Mutations in a minibinder against a bacterial putative acetyltransferase

The N-terminal methionine of the target, a putative acetyltransferase from bacteria, lies between a helix and a strand of the starting minibinder. Every binding effect described here is a computed prediction rather than a measurement, as is every structure.

Target sequence: MPTIQIESPHSDDVLALLRQGDEFALALYPAESYYGLDLEALEADGVSLFVARDGGAALGTVAIVDRGAGSAEIKRMFVTDEARGLGIGRGLLEALEAHARRSGLSTLQLETGLPQVAAIALYEKLGYEQISRFGKYVDDPTSYCMQKHL

Starting binder sequence: SKEEIFDLKNEEELLEFLKNYPKDVQERVKEHLSELFSPNGGALLVLYRDEDGNLMFMYIEVDAKGRVVVTVFQVDDQ

Structure prediction before any mutation:
Amino acid sequence: MPTIQIESPHSDDVLALLRQGDEFALALYPAESYYGLDLEALEADGVSLFVARDGGAALGTVAIVDRGAGSAEIKRMFVTDEARGLGIGRGLLEALEAHARRSGLSTLQLETGLPQVAAIALYEKLGYEQISRFGKYVDDPTSYCMQKHL
Amino acid sequence: SKEEIFDLKNEEELLEFLKNYPKDVQERVKEHLSELFSPNGGALLVLYRDEDGNLMFMYIEVDAKGRVVVTVFQVDDQ
Repeated sequence: MPTIQIESPHSDDVLALLRQGDEFALALYPAESYYGLDLEALEADGVSLFVARDGGAALGTVAIVDRGAGSAEIKRMFVTDEARGLGIGRGLLEALEAHARRSGLSTLQLETGLPQVAAIALYEKLGYEQISRFGKYVDDPTSYCMQKHL
Repeated sequence: SKEEIFDLKNEEELLEFLKNYPKDVQERVKEHLSELFSPNGGALLVLYRDEDGNLMFMYIEVDAKGRVVVTVFQVDDQ
């Protein structure tokens, strides 16, 4: 049965998941539209990386990045094809949201690509709504931005 | 979503609480006890299916004093 915890990004299997997420995004978007956090950014203050595991196998990631003023950004959402249908994507977001609520955060924001129909559907099911593009995304027509008030 | 929240005093109360849940949930949480009860606290989410096949999330959070909050969610649209 799967578990989800905050982890350091430095284990070999987590590094492999991060690379798979990079490869997935770079297959869909030009490099200038790739906004993934690097390893140094994942270790910065105010950033937590959630990892889903089953029997020790790493199945997916998501990161929360504290942006100040009670808001945070969701980044690095990735679930392996092998883990599809296990509720891993939903579980990652539930763990992240529970952490955010206990940390006193009031707003979660995210960017995803327009072609990521399944990801958008999952966020909508969890109560996220489309918002205007924000920050570095404002000039990228491929970016689809969403928000949830906790 | 429908959630239940349980405040527990310590690890012993968590283990007693877990007896109301499937054995594999109990075993999985026990595998993470040292991480959960670390000096700075810890957290763990466990995904499981109940006896009716419902997808369930158990979120366990432990503070630096060893106090435990367990939140149990049923996934309503599964």

Binder helix 2 and strand 2 surround target M1, and strand 2 pairs with the target's first strand through backbone hydrogen bonds to P2 and I4. Binder strand 3 faces the target helix that carries R90, E94, A98 and R102. Each step mutates the parent, meaning the best binder so far, and a mutation is carried forward only where stated.

Step 1. V69T adds a hydroxyl at a strand 4 position that only grazes target R102. The variant is predicted to bind about as strongly as the parent. Threonine makes the same marginal contact, which probably explains why its polarity matters little.

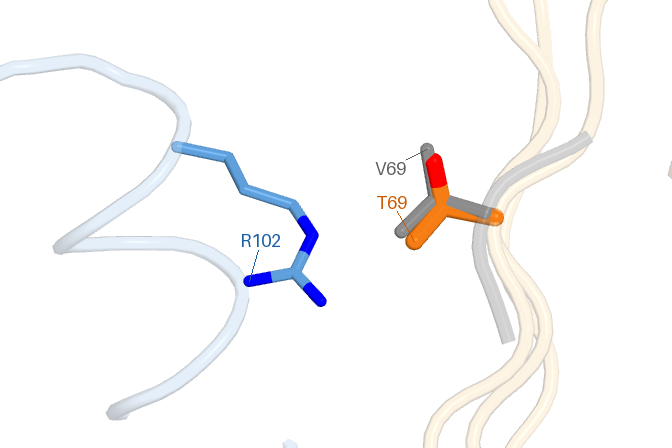
V69T is shown near target R102, with the old side chain in gray, the new one in orange and the target residue in blue. Dashes in these pictures mark polar contacts in a single prediction; the description keeps to bonds found in a majority of the models.

Step 2. E61Y replaces the strand 3 glutamate that rests against target R102 and forms a salt bridge with it. The predicted direction for binding is downward. The variant cannot be placed reliably on the target, plausibly because neutral tyrosine cannot supply the charge pairing.

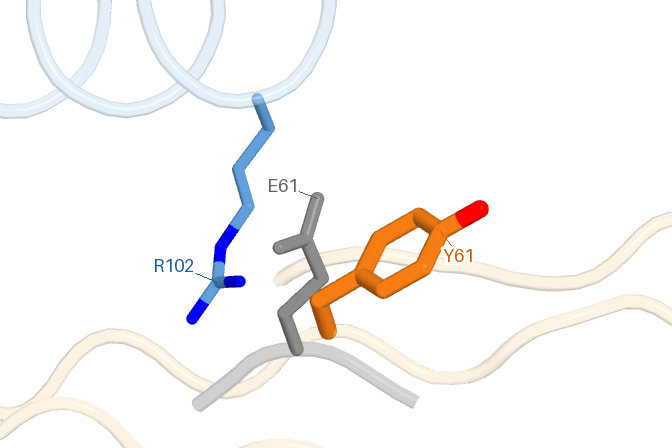
E61Y is shown with target R102.

Step 3. E61P puts proline in place of the same partner of target R102. The computed result is that binding deteriorates. The bound arrangement is again uncertain. Proline removes the charge and, lacking a backbone NH, may also disturb the strand.

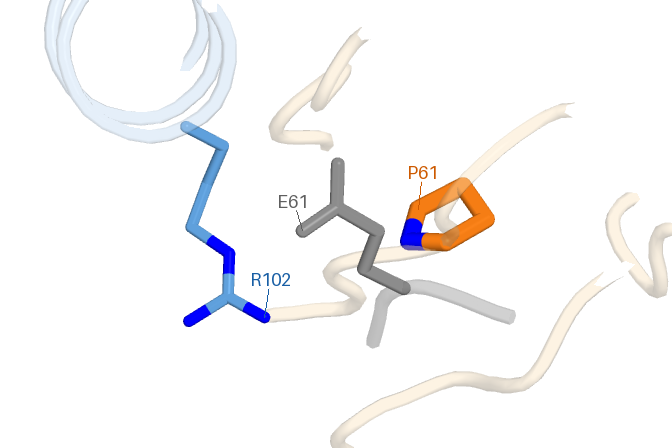
E61P is overlaid on the parent's pose beside target R102.

Step 4. L45E changes a strand 2 leucine that contacts target I4, E94 and A95 and shares a backbone hydrogen bond with I4. According to the prediction, the binder becomes worse at holding the target. No dependable complex emerges. A carboxylate is probably costly in this largely nonpolar spot next to acidic E94.

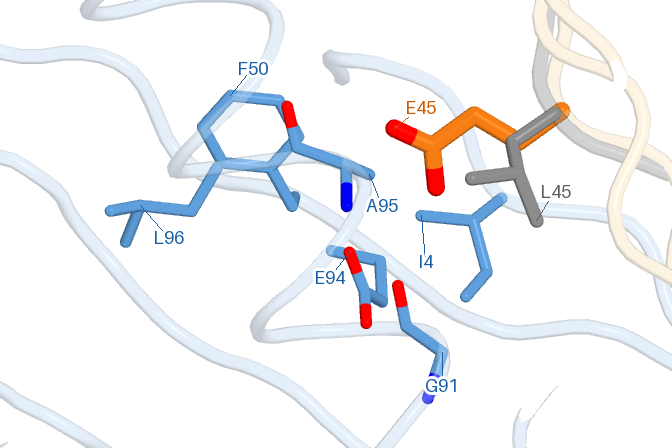
L45E is overlaid on the parent's pose among target I4, G91, E94 and A95.

Step 5. D24Y exchanges a helix 2 aspartate lying against target M1 for an aromatic residue. The variant is expected to bind less strongly than the parent. Its position on the target is unresolved, so added bulk and lost charge both remain possible causes.

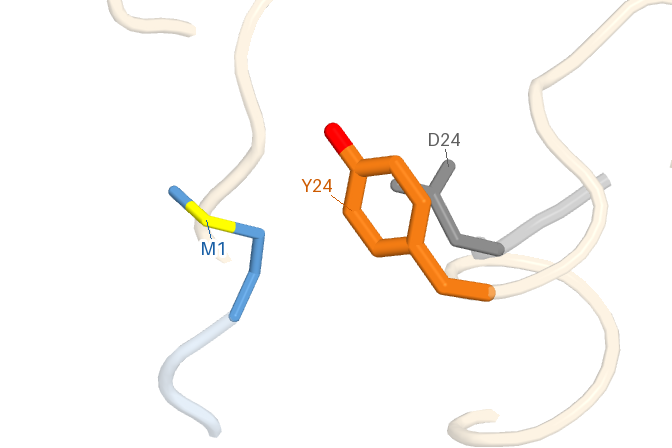
D24Y is shown with target M1.

Step 6. D24S places a small, neutral side chain at the same contact with target M1. Predicted binding moves downward, again without a trustworthy pose. Since large and small replacements both fare worse, the aspartate itself seems to matter, although its contact with M1 does not show why.

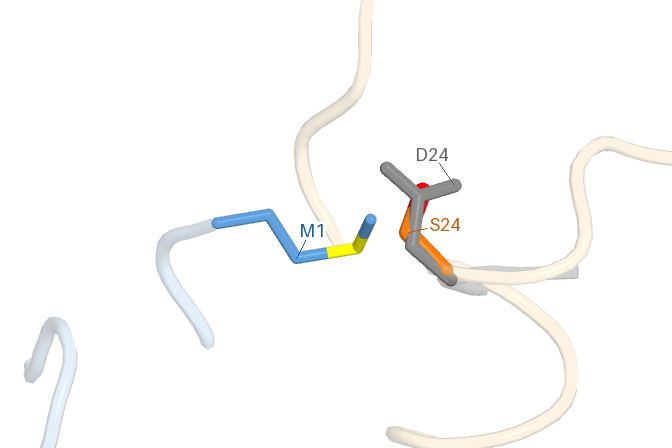
D24S is shown with target M1.

Step 7. R28T shortens a helix 2 residue that touches target M1 and T3 and hydrogen bonds to the M1 backbone. Predicted binding improves greatly, and the variant becomes the parent. Threonine keeps only the packing against M1, while binder H32 loses its hydrogen bond and packing with target Q5. These losses do not explain the gain; perhaps a compact side chain accommodates the target's N terminus more easily.

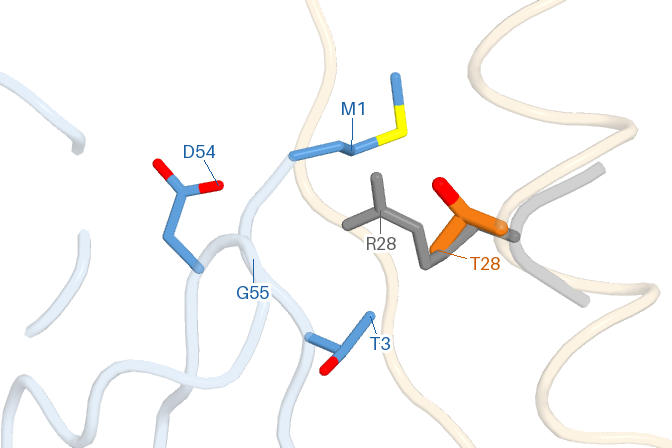
R28T is shown with target M1, T3, D54 and G55.

Step 8. F57L removes the strand 3 ring that lies across target R90, G91 and E94. In the prediction, this makes the binder far worse at holding the target. Leucine reaches only E94, and binder L47 loses touch with target I4. The flat ring probably suits the shallow surface left by the glycine.

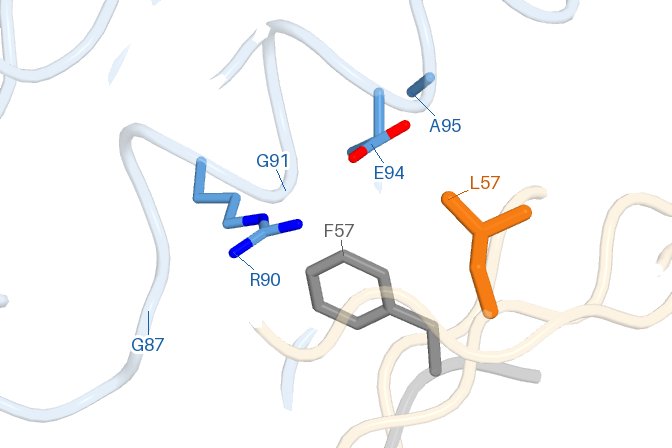
F57L is shown with target R90, G91 and E94.

Step 9. V25W enlarges a helix 2 side chain that touches target M1. The modelled variant binds less strongly than the parent. Tryptophan finds no lasting contact with the target, although binder H32 again meets target Q5. The indole may be too large for the space beside M1.

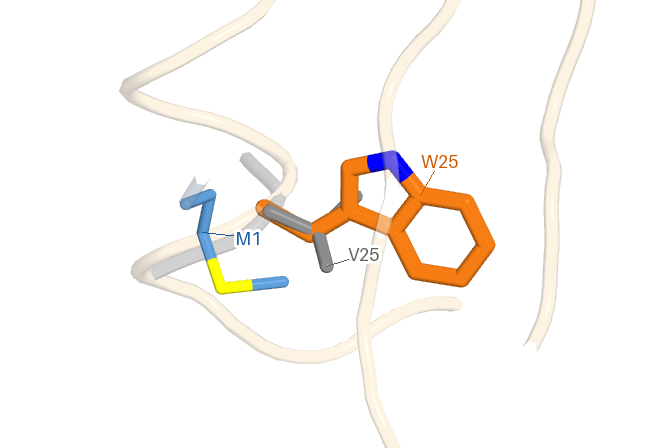
V25W is shown with target M1.

Step 10. D76E lengthens an acidic loop residue that brushes target R90 and K125. Predicted binding shows no clear movement either way. Glutamate only skims R90, consistent with a conservative change at the rim of the interface.

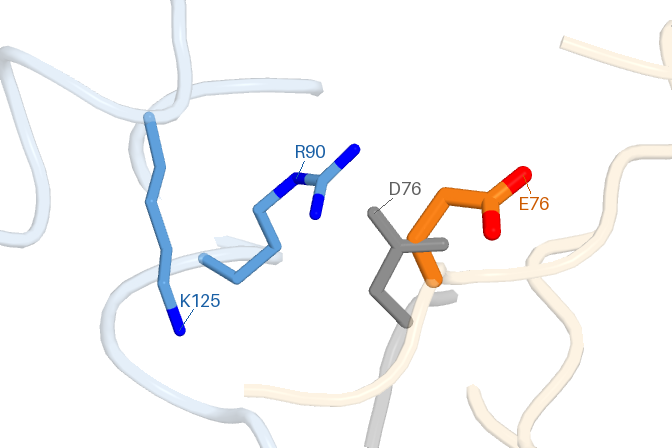
D76E is shown with target R90 and K125.

Step 11. E61K reverses the charge of the residue paired with target R102. Computed binding deteriorates sharply, and the complex has no well-defined arrangement. Lysine likely adds repulsion to the loss of the salt bridge, a loss it shares with tyrosine and proline.

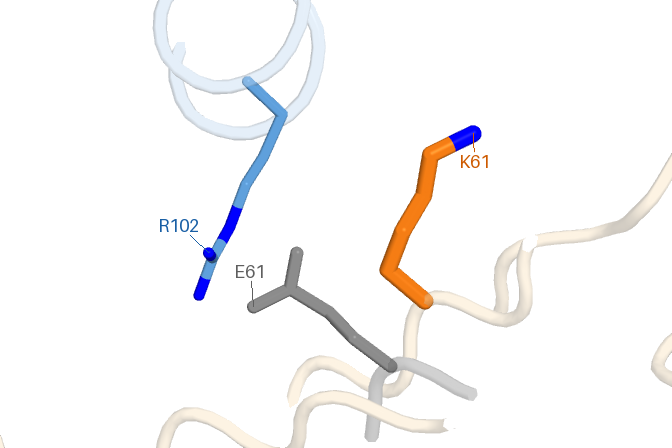
E61K is shown with target R102.

Step 12. F57W expands the ring that covers target R90, G91 and E94. The binder is predicted to become far worse at holding the target. No reliable pose is found. Taken with F57L, this suggests that the site needs the size and shape of phenylalanine, beyond mere hydrophobic or aromatic character.

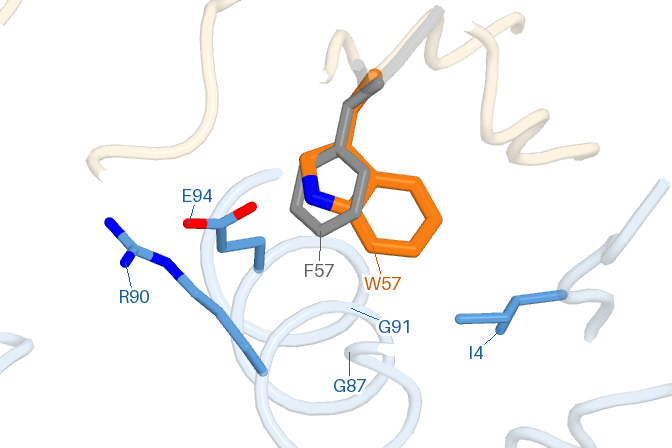
F57W is shown with target I4, R90, G91 and E94.

Step 13. L45W substitutes tryptophan for the leucine among target I4, E94 and A95. The variant is predicted to bind far less strongly than the parent. The backbone hydrogen bond survives, but the side chain trades E94 for target F50. Binder L47 also separates from target I88, and binder F57 from target R90, suggesting that the bulk pries neighbouring contacts apart.

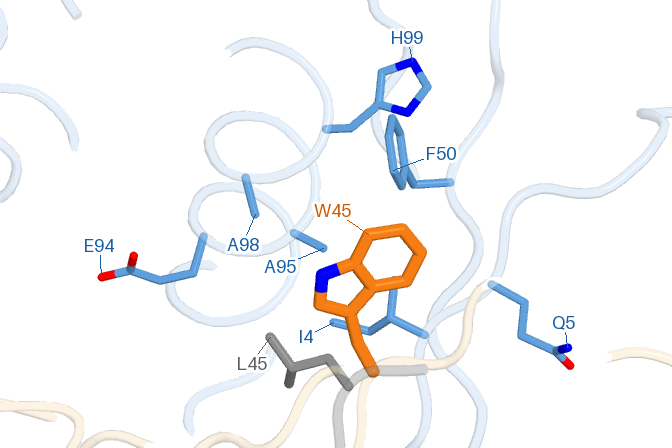
L45W is shown with target I4, F50, E94 and A95.

Step 14. L47I alters a strand 2 leucine that touches target P2, I4, G87 and I88 and pairs with the P2 backbone. The predicted direction is upward, and this variant is the new parent. Isoleucine retains the backbone bond and the packing with P2 and I88, but not I4 or G87. The contacts alone do not account for the gain, which may reflect the preference of β-branched residues for strands.

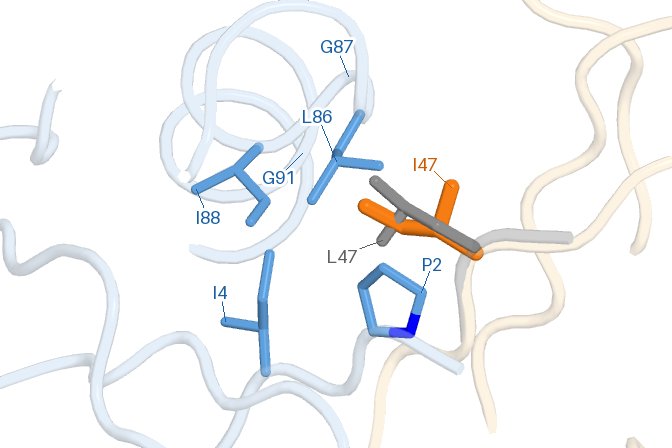
L47I is shown with target P2, I4, G87 and I88.

Step 15. L45F introduces a phenyl ring where leucine meets target I4, E94 and A95. Modelled binding deteriorates. Phenylalanine keeps those contacts and the backbone bond, and also reaches target G91. No lost contact explains the result, though the rigid ring may crowd the site.

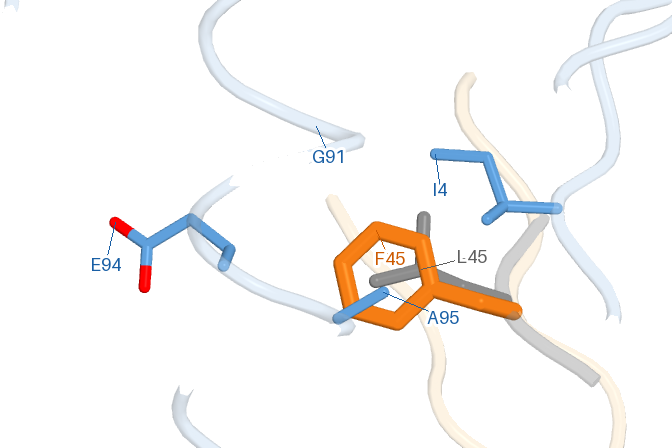
L45F is shown with target I4, G91, E94 and A95.

Step 16. I47V trims a methyl group from the side chain against target P2 and I88. According to the prediction, the binder holds the target less well. Valine keeps its interactions with P2 but falls short of I88, while binder D76 gains a backbone hydrogen bond to target R90. β-branching thus appears insufficient without the length to reach I88.

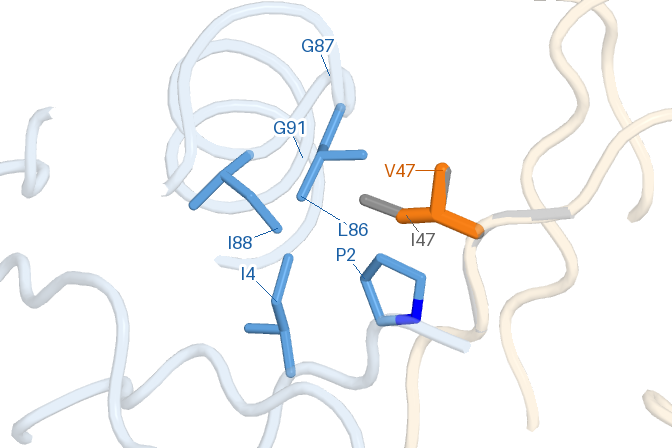
I47V is shown with target P2, I4 and I88.

Step 17. Y59I replaces a strand 3 tyrosine that sits against target A98 and hydrogen bonds to target R102. The variant is predicted to bind more strongly than the parent and takes its place. Isoleucine keeps the A98 contact without the hydrogen bond. Binder H32 regains its hydrogen bond to target Q5 and binder L45 reaches target G91, so the smaller side chain may let the sheet settle closer.

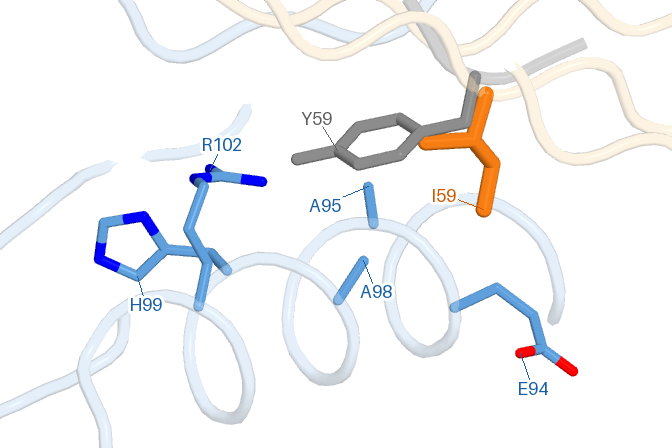
Y59I is shown with target A95, A98 and R102.

Step 18. L45Y places tyrosine at the leucine now touching target I4, G91, E94 and A95. Predicted binding moves steeply downward. Tyrosine keeps the backbone bond, swaps G91 and E94 for target F50, and hydrogen bonds to target R102. Binder H32, F57 and I59 lose their links to target Q5, R90 and A98, respectively. As with tryptophan, the large ring probably displaces its surroundings.

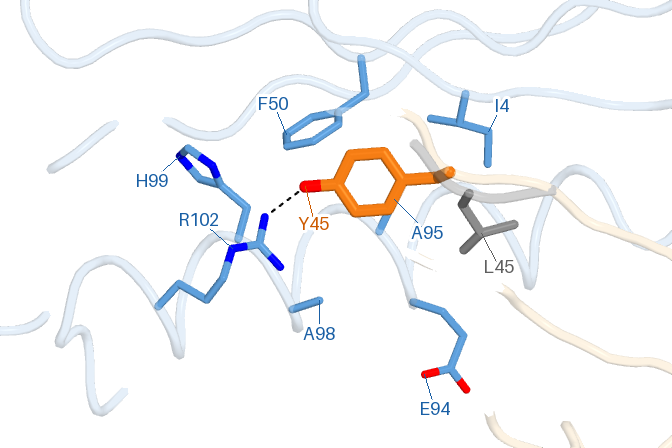
L45Y is shown with target I4, F50, A95 and R102.

Step 19. V46I adds a methyl group to a strand 2 residue beside target M1. Computed binding holds steady, and the parent is retained. Isoleucine still touches only M1, so the extra carbon seems to add little.

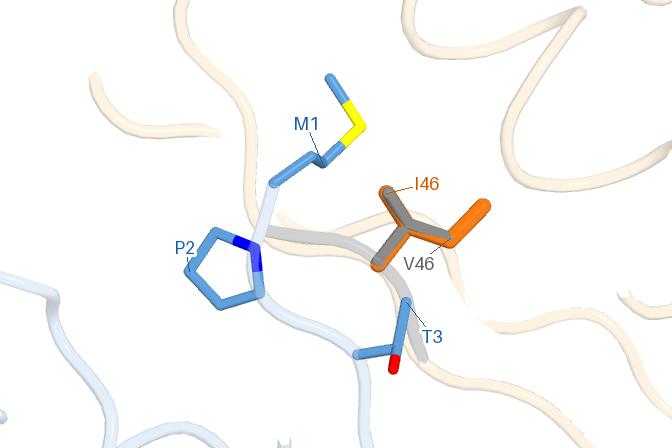
V46I is shown with target M1, P2 and T3.

The best design overall carries R28T, L47I and Y59I. It is predicted to bind far better than the start, with a confidently modelled interface.

Final binder sequence: SKEEIFDLKNEEELLEFLKNYPKDVQETVKEHLSELFSPNGGALLVIYRDEDGNLMFMIIEVDAKGRVVVTVFQVDDQ

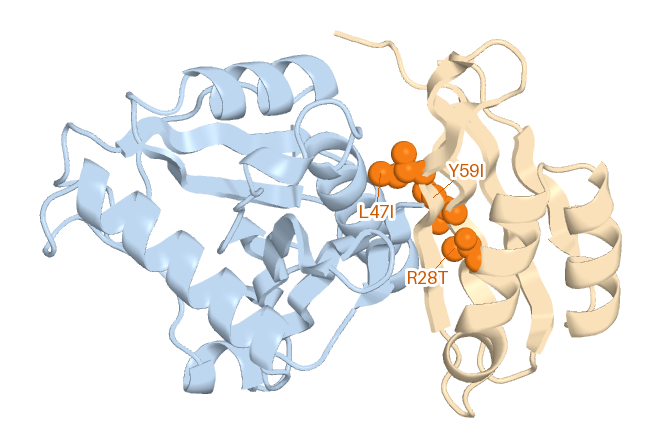
The final complex is shown with the target in pale blue, the binder in pale orange and the side chains that differ from the start as orange spheres.

Against this target, the predictions favor a binder strand paired with the backbone of target P2 and I4 and bearing medium-sized aliphatic side chains: leucine at 45, and isoleucine at 47 to reach target I88. Along the target helix they favor binder F57 over target G91, binder I59 against target A98, and binder E61 opposite target R102. Around target M1 they prefer aspartate at binder position 24, valine at 25 and threonine at 28. Conservative changes at binder positions 46, 69 and 76 are tolerated. The predictions disfavor aromatic residues or glutamate at 45, tryptophan at 25, a shorter side chain at 47, resizing at 57, and loss of the acid at 24 or 61, especially charge reversal at 61.